Client: How does a binder grip a surface made largely of small side chains and exposed backbone? My target is large ribosomal subunit protein uL1 from Tropheryma whipplei.

Target sequence: MTKRSKAYRSAVTSIASDKLYPVEDAIGLVKETAYAKIDSAFEVALKLGIDPRKTDQLVRGVVMLPHGTGKAVRVVVFATGPSAQAALDSGASEVGGSDLVARVADGYVDFDVAISTPELMAQVGQLGRVLGPRGLMPNPKTGTVTADVGKAVKDALGGRIEFKTDKHANIHFVIGKTSFSVESLSENLSVALDEINRARPQKHKGRYIKKMFFSSTFGPSVRVALA

Starting minibinder, 86 residues: MLEKALDAFAEAYVEYVAEEEGITDEEKKEEIKRKFRENMEKLRKGKTPKEFLEFVKDLAEQFMDFYDPDVFVEVLELFEEEAEEQ

Structure prediction before any mutation:
């Protein structure tokens, strides 16, 4: 961020320097001080008290946010018969068999997740050169090759986020958009923090979460009181 | 000879899927294998025998690249043996 707007400078003056804000107050302040005319991501940063050089202290996991992230997710499913109907009922954007395979082979890649039944991978497998470079190839390891496509669609739509420590012992993640209600952001945060706490290394001693910050993509950072 | 390679491919794939999905029911594994093999047979349509062999060899290479090289390397060797006999 190289230059700040008049709106940003005005927003920053409303934030008390070095003050710790309770969670709901901090959420409100970030929403109030978000400048952009677009609905910005609501971001959380945690500073952990781990040693990031030790592999047994690294923290990683996934969590399903109850209110989602606000990011529209387009899910396509390779399925036929009853599985195809189950995928549609669960919210898939498109479902098909060999016809969908042909469309993807011809360059249709305007989706975020692809799911397939195991038996259709005989046909879907040919898409590896198209989908592989984009990270869209269905895989049993990620739950995107499965007989239960309805569940897989719901999981893909349900606000899955990944968290992992960086080389500075920080975790960064999104809990929604600035347009989300304070209540929705608070609940998403609570669920994420619960999962991060469960991921605490067994051998770690001392204070686990040292600092927490909230920000919007284009707005100022707000330091949050740890309760 | 080709049928042996196709059967090995389906077996390797089903073993991989079952391991990753935690499937232990042998009847369920066999159903997946049978349906996968049926879908492979549909890929013959519109291809000469040589074109089909090249297509399924490429498919095995894709699975090797994206899933587990060790699981599918023997399968690829069987397809390469079949190609040499053509």
């Amino acid at each position: 961020m190289t230059k700040r707007s008049k709106a940003y400078r005005s927003a920053v003056t409303s934030i008390a320097s070095d003050k710790l804000y309770p969670v709901e107050d901090a959420i409100g302040l970030v929403k109030e001080t978000a400048y952009a005319k677009i609905d910005s991501a609501f971001e959380v940063a945690l500073k952990l008290g781990i040693d990031p050089r030790k592999t047994d202290q690294l923290v990683r996991g996934v969590v399903m946010l109850p209110h989602g992230t606000g990011k529209a997710v387009r899910v396509v499913v390779f399925a036929t018969g009853p599985s195809a109907q189950a995928a549609l009922d669960s919210g898939a954007s498109e479902v098909g068999g060999s016809d969908l395979v042909a469309r993807v082979a011809d360059g249709y890649v305007d989706f975020d997740v692809a799911i397939s039944t195991p038996e259709l991978m005989a046909q879907v497998g040919q898409l590896g050169r198209v989908l592989g470079p984009r990270g869209l190839m269905p895989n049993p390891k990620t739950g995107t090759v499965t007989a239960d496509v309805g569940k897989a669609v719901k999981d893909a739509l349900g606000g899955r986020i990944e968290f992992k420590t960086d080389k500075h012992a920080n975790i960064h993640f999104v809990i929604g958009k600035t347009s989300f209600s304070v209540e929705s952001l608070s609940e998403n945060l609570s669920v994420a923090l619960d999962e991060i706490n469960r991921a605490r290394p067994q051998k770690h001693k001392g204070r686990y979460i040292k600092k927490m910050f909230f920000s919007s993509t284009f707005g100022p950072s707000v330091r949050v009181a740890l309760a | 000879m080709l049928e042996k390679a196709l059967d090995a491919f389906a077996e390797a794939y089903v073993e991989y899927v079952a391991e990753e999905e935690g499937i232990t029911d042998e009847e369920k594994k066999e159903e997946i294998k049978r349906k996968f093999r049926e879908n492979m047979e549909k890929l013959r349509k519109g291809k000469t025998p040589k074109e089909f062999l090249e297509f399924v060899k490429d498919l095995a290479e894709q699975f090797m690249d994206f899933y587990d090289p060790d699981v599918f390397v023997e399968v690829l060797e069987l397809f390469e043996e079949e190609a040499e006999e053509q």

Consultant: The site offers a helical face, running from Pro118 past Met121, Ala122 and Gly125 to Gly132, beside a loop containing Met137, Pro140 and Thr146. A binder must cover the nonpolar patches without stranding polar groups, and yours approaches with three helices. All the structures and outcomes here come from a predictive model, so real binding may differ.

Client: What happens with Y13F+E21Q+Q62T in the binder?

Consultant: That mutant ranks far higher and becomes the working design. In the first helix, Phe13 keeps tyrosine's contact with the target's Pro118 and Met121, giving up a hydrogen bond to the Pro118 backbone. Glu21 only rested against the target's Thr146, whereas Gln21 hydrogen-bonds to it and to the Pro140 backbone, plausibly because an amide can donate where a carboxylate cannot.

In the third helix, Thr62 drops glutamine's contact and backbone hydrogen bond with the target's Arg129. The binder also loses Asp58's salt bridge to Arg129 and Phe66's backbone bond to Asn139. No single mutation can take the credit.

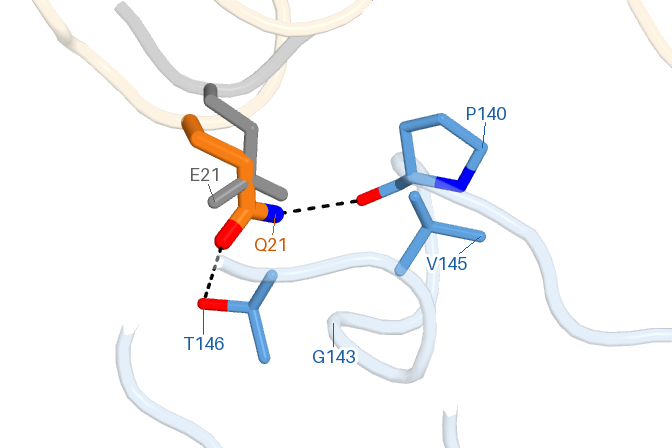
E21Q beside Pro140, Gly143, Val145 and Thr146, with the old side chain gray, the new one orange and target residues blue. Only one of the repeated predictions is pictured each time, with dashes for its possible hydrogen bonds; a bond that most other predictions lack is treated as absent in the text.

Client: And N39Q+F66V on top of that?

Consultant: It ranks lower, so both are dropped. In the second helix, Gln39 trades a hydrogen bond to the target's Glu119 backbone for one to Gln123, and lies against Glu119 and Leu120. Phe66 covered the target's Gly128, Gly132 and Met137, but valine reaches only Met137. Glycines leave room for a broad ring, so uncovering them may be the cost, though Gln39 could share the blame.

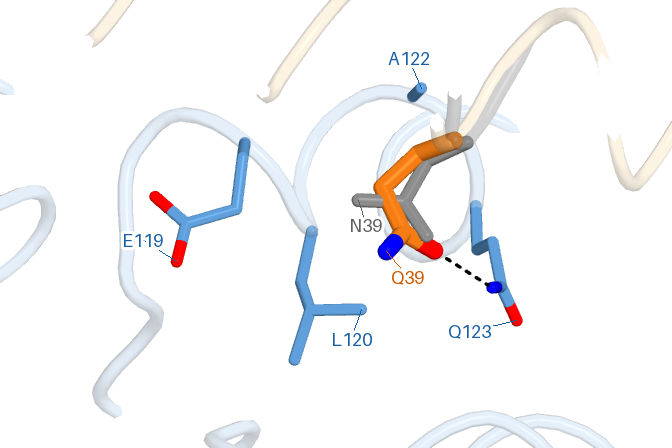
N39Q with the target's Glu119, Leu120, Ala122 and Gln123.

Client: What about F13M+V17K?

Consultant: This ranks far lower, and the model finds no reliable placement for the binder. In the working design, both residues meet the target's Pro118, and Phe13 also meets Met121. Removing a ring and bringing a charge to that nonpolar patch could each be disruptive.

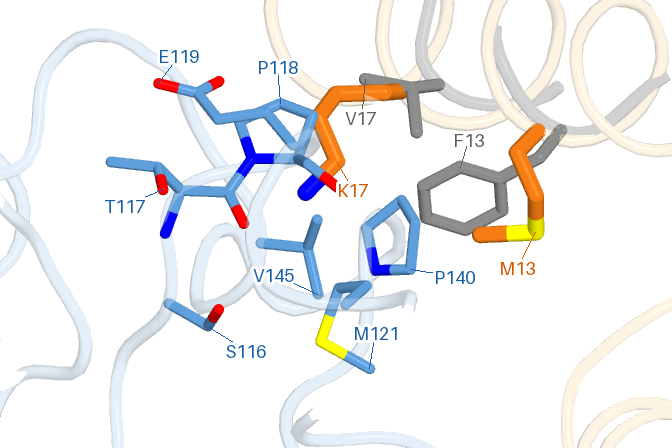
V17K and F13M overlaid on the earlier design's pose, near the target's Pro118, Met121, Pro140 and Val145.

Client: Suppose the pair is V17M+F63L.

Consultant: The ranking falls a long way, again without a trustworthy bound structure. The binder's Val17 sat against Pro118, and its Phe63 against Met121 and Gly125. Both replacements are hydrophobic, which suggests that shape matters as well as greasiness.

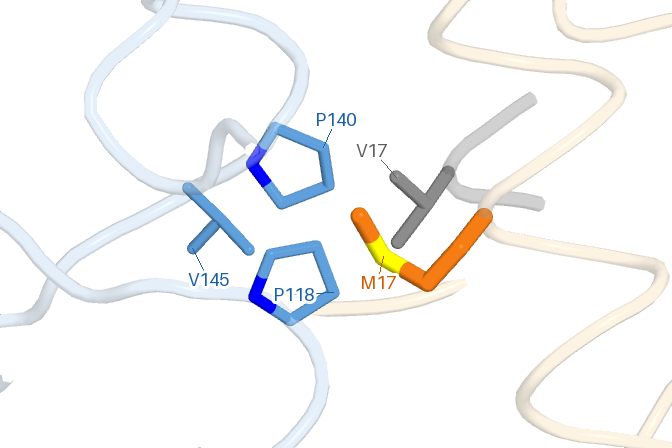
V17M near the target's Pro118, Pro140 and Val145.

Client: How does Q21H+N39D+F63N fare?

Consultant: Far lower, with the docking too uncertain to read new contacts. Histidine may not reproduce Gln21's bonds to the target loop. Aspartate lacks Asn39's donor group and puts negative charge near the target's Glu119, while Asn63 offers Met121 a small polar group in place of a ring. Any of these might be responsible.

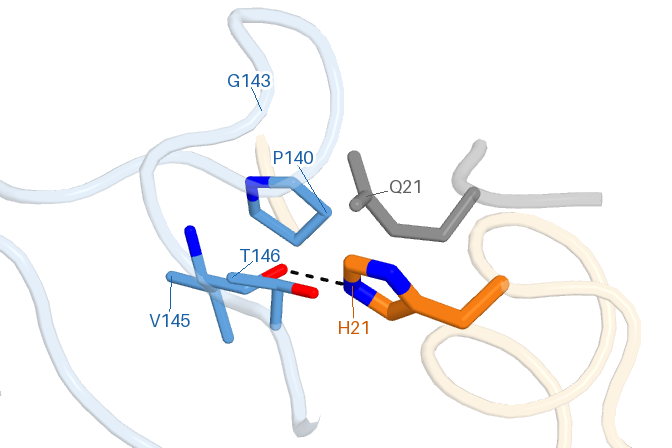
Q21H beside the target's Pro140, Gly143, Val145 and Thr146.

Client: What does K42Q+F63P do?

Consultant: It also ranks far lower, and no dependable complex emerges. The binder's Lys42 only grazed the target's Gln123, so suspicion falls on Pro63, which removes the ring from Met121 and Gly125 and may distort the third helix. That is an inference, since the mutations come together.

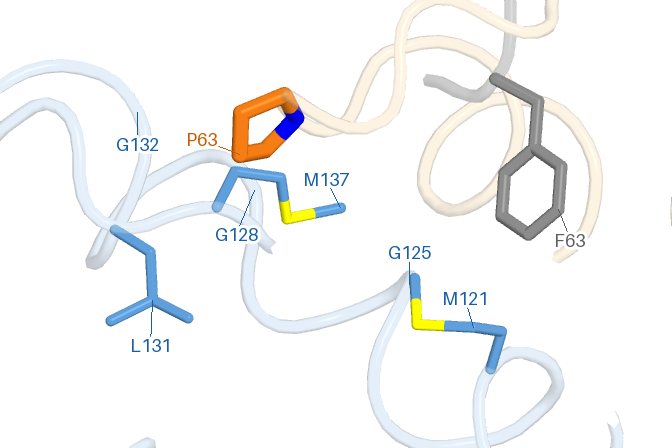
F63P overlaid on the earlier design's pose, with the target's Met121, Gly125, Gly128 and Met137.

Client: Where does K35G+F55V land?

Consultant: Higher, and both mutations join the working design. Lys35 lay against the target's Glu119 and Phe55 against Gln126, and their smaller replacements scarcely reach those partners. The binder's Asn39 gains contact with Leu120, while its Phe36 leaves Glu119. Less bulk at these polar edges might let the helices settle, but the contacts give no clear explanation.

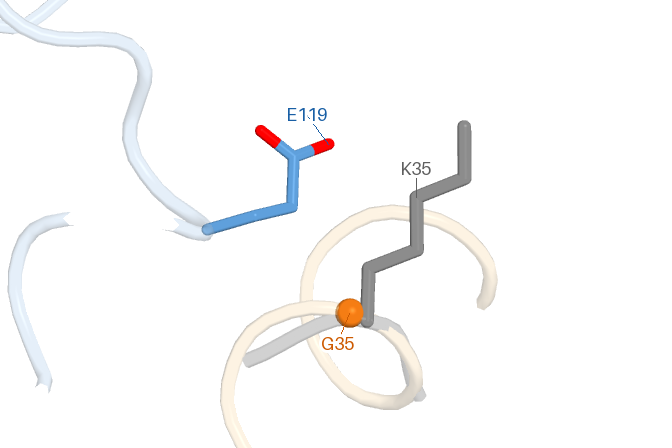
K35G next to the target's Glu119.

Client: From there, what about L59I+F66Y?

Consultant: The ranking holds about level, so the working design stays. Leu59 touched the target's Ala122 and Gly125; isoleucine shifts to Gly125 and Gln126, and the binder's Val55 now meets Gln126 too. Tyr66 retains Gly132 but loses Gly128 and Met137. An aromatic ring there seems acceptable even with less coverage.

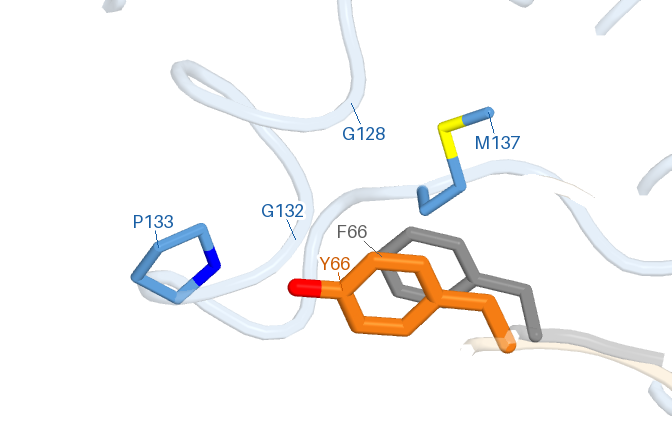
F66Y with the target's Gly128, Gly132, Pro133 and Met137.

Client: And M40L+L59I?

Consultant: They make no real difference to the rank, and neither is kept. Leu40 meets the target's Ala122 as methionine did, and Ile59 repeats its shift toward Gln126, while the binder's Asn39 loses Leu120. This part of the helix face appears to accept similarly sized hydrophobic residues.

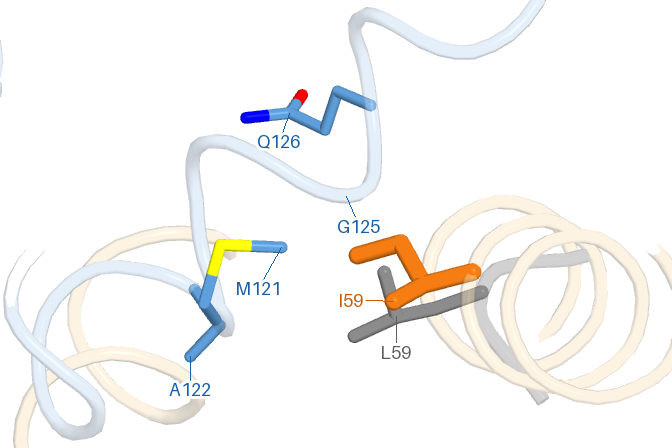
L59I facing the target's Met121, Ala122, Gly125 and Gln126.

Client: What comes of F13M+V17L+V55I?

Consultant: A much lower rank. Yet Met13 still touches the target's Pro118 and Met121, Leu17 extends beyond Pro118 to Pro140 and Val145, and Ile55 skims Gln126 as valine did. The binder's Gln21 exchanges its bond to Thr146 for one to the Val145 backbone. The contacts alone don't explain the drop; perhaps leucine crowds the loop, or flexible methionine fits less snugly than a ring.

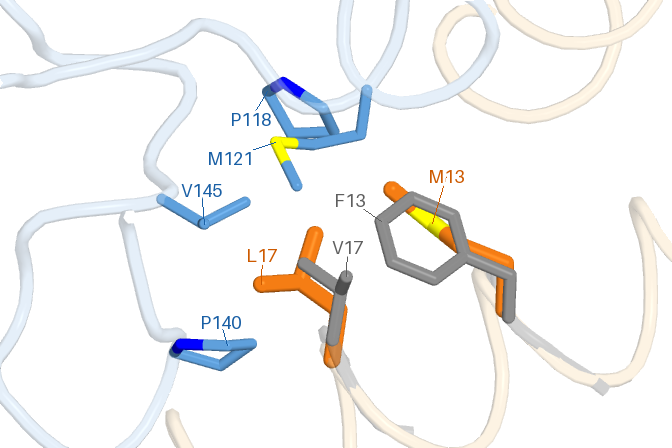
V17L and F13M among the target's Pro118, Met121, Pro140 and Val145.

Client: How about I32L+L43H?

Consultant: That ranks about the same and is set aside. Leu32 keeps isoleucine's contact with the target's Pro118 and adds Glu119. His43 replaces leucine's contact with Gln126 by a hydrogen bond to the Ala122 backbone, while the binder's Met40 loses Ala122. Gln21 also gains a bond to the target's Val145 backbone, so new hydrogen bonds need not lift a design.

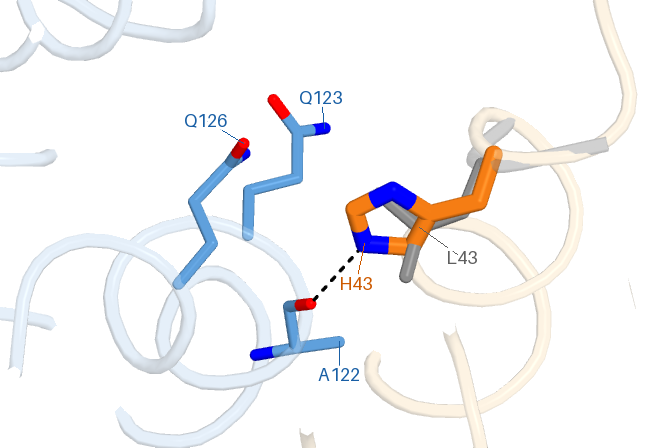
L43H near the target's Ala122, Gln123 and Gln126.

Client: Does L59I+D70P change anything?

Consultant: The rank hardly moves, and the working design stands. Ile59 again favors the target's Gln126 over Ala122. The binder's Asn39 adds a backbone hydrogen bond with Gln123, and Met40 lets go of Ala122. Position 70, in the fourth helix, has no persistent target contact as either residue, which may be why proline is tolerated.

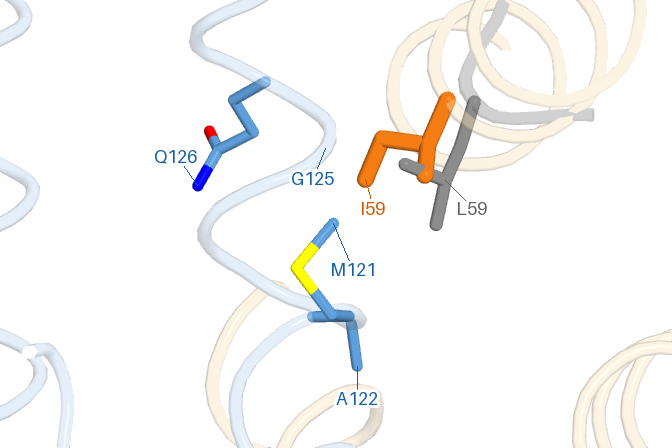
L59I alongside the target's Met121, Ala122, Gly125 and Gln126.

Client: What is the result of M40L+F52Y+F66Y?

Consultant: Roughly a tie, so none is adopted. Leu40 preserves the contact with the target's Ala122, and Tyr66 again keeps only Gly132 of phenylalanine's partners. Neither ring at binder position 52 engages the target consistently. The added hydroxyls find no hydrogen bond across the interface, which fits the lack of gain.

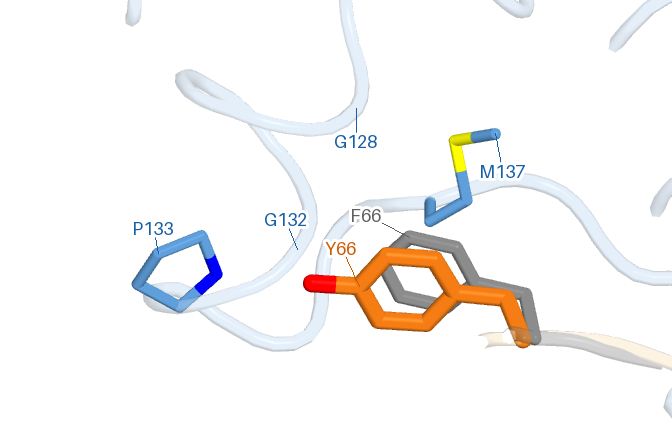
F66Y beside the target's Gly128, Gly132, Pro133 and Met137.

Client: And V17L+F36M+L43A?

Consultant: This mutant ranks far lower. Leu17 reaches the target's Pro140 as well as Pro118. Met36 keeps Ala122 but abandons Met121 for Glu119, and Ala43 all but loses Gln126. The binder's Met40 also comes off Ala122, and Phe66 off Gly128. Thinner nonpolar coverage is a plausible cause, as is the longer residue at 17, a feature of every mutant altered there.

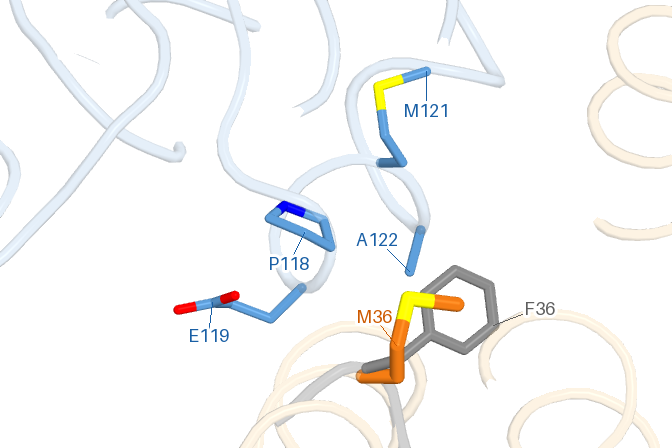
F36M with the target's Pro118, Glu119, Met121 and Ala122.

Client: What about L59I+D65E+V71G?

Consultant: It ranks level with the working design and is not carried forward. Ile59 makes its familiar move toward the target's Gln126, and binder positions 65 and 71 have no lasting target contact before or after. Gln21 loses its bond to Thr146 here without evident penalty, so that bond alone seems dispensable.

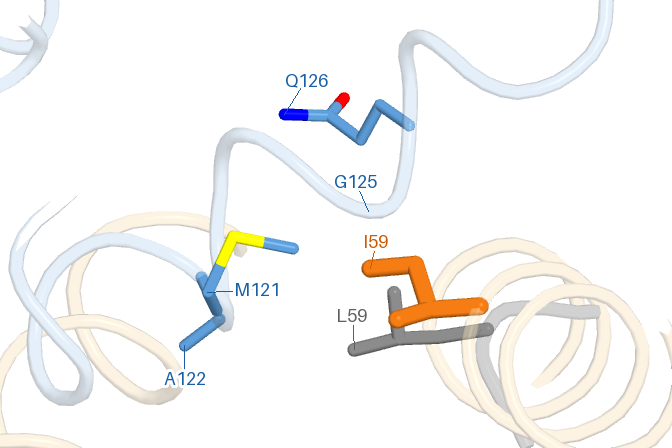
L59I against the target's Met121, Ala122, Gly125 and Gln126.

Client: Which design comes out best overall?

Consultant: The one carrying Y13F+E21Q+K35G+F55V+Q62T, which ranks far higher than the start and has a confidently predicted interface.

Its sequence: MLEKALDAFAEAFVEYVAEEQGITDEEKKEEIKRGFRENMEKLRKGKTPKEFLEVVKDLAETFMDFYDPDVFVEVLELFEEEAEEQ

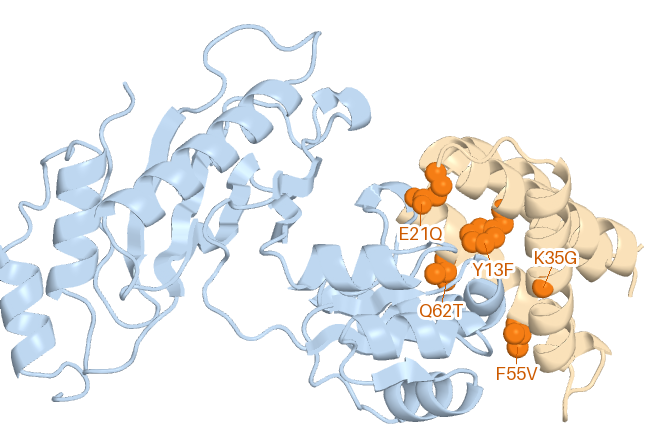
The whole final complex, with the target pale blue, the binder pale orange and side chains that differ from the start as orange spheres.

Client: So what does this target want from a binder?

Consultant: The predictions favor an aromatic cluster, the binder's Phe13, Phe36 and Phe63, around the target's Met121, with compact Val17 against Pro118. Phenylalanine or tyrosine suits position 66 over the glycine-rich helix end, and medium hydrophobic residues suit 32, 40 and 59.

Along the target loop, the best design uses Tyr16 and Glu20 for contact with Pro140, and Gln21 and Tyr67 for backbone hydrogen bonds. Its Asn39 bonds to the target's Glu119 backbone and Gln123. Smaller residues are favored at 35, 55 and 62, although none is tested alone.

Avoid lengthening residue 17 or removing the rings at 13, 36 and 63: every mutant that does so ranks far lower, though always with other mutations present. Be wary of shrinking 66 too, and don't assume that extra contacts mean stronger predicted binding.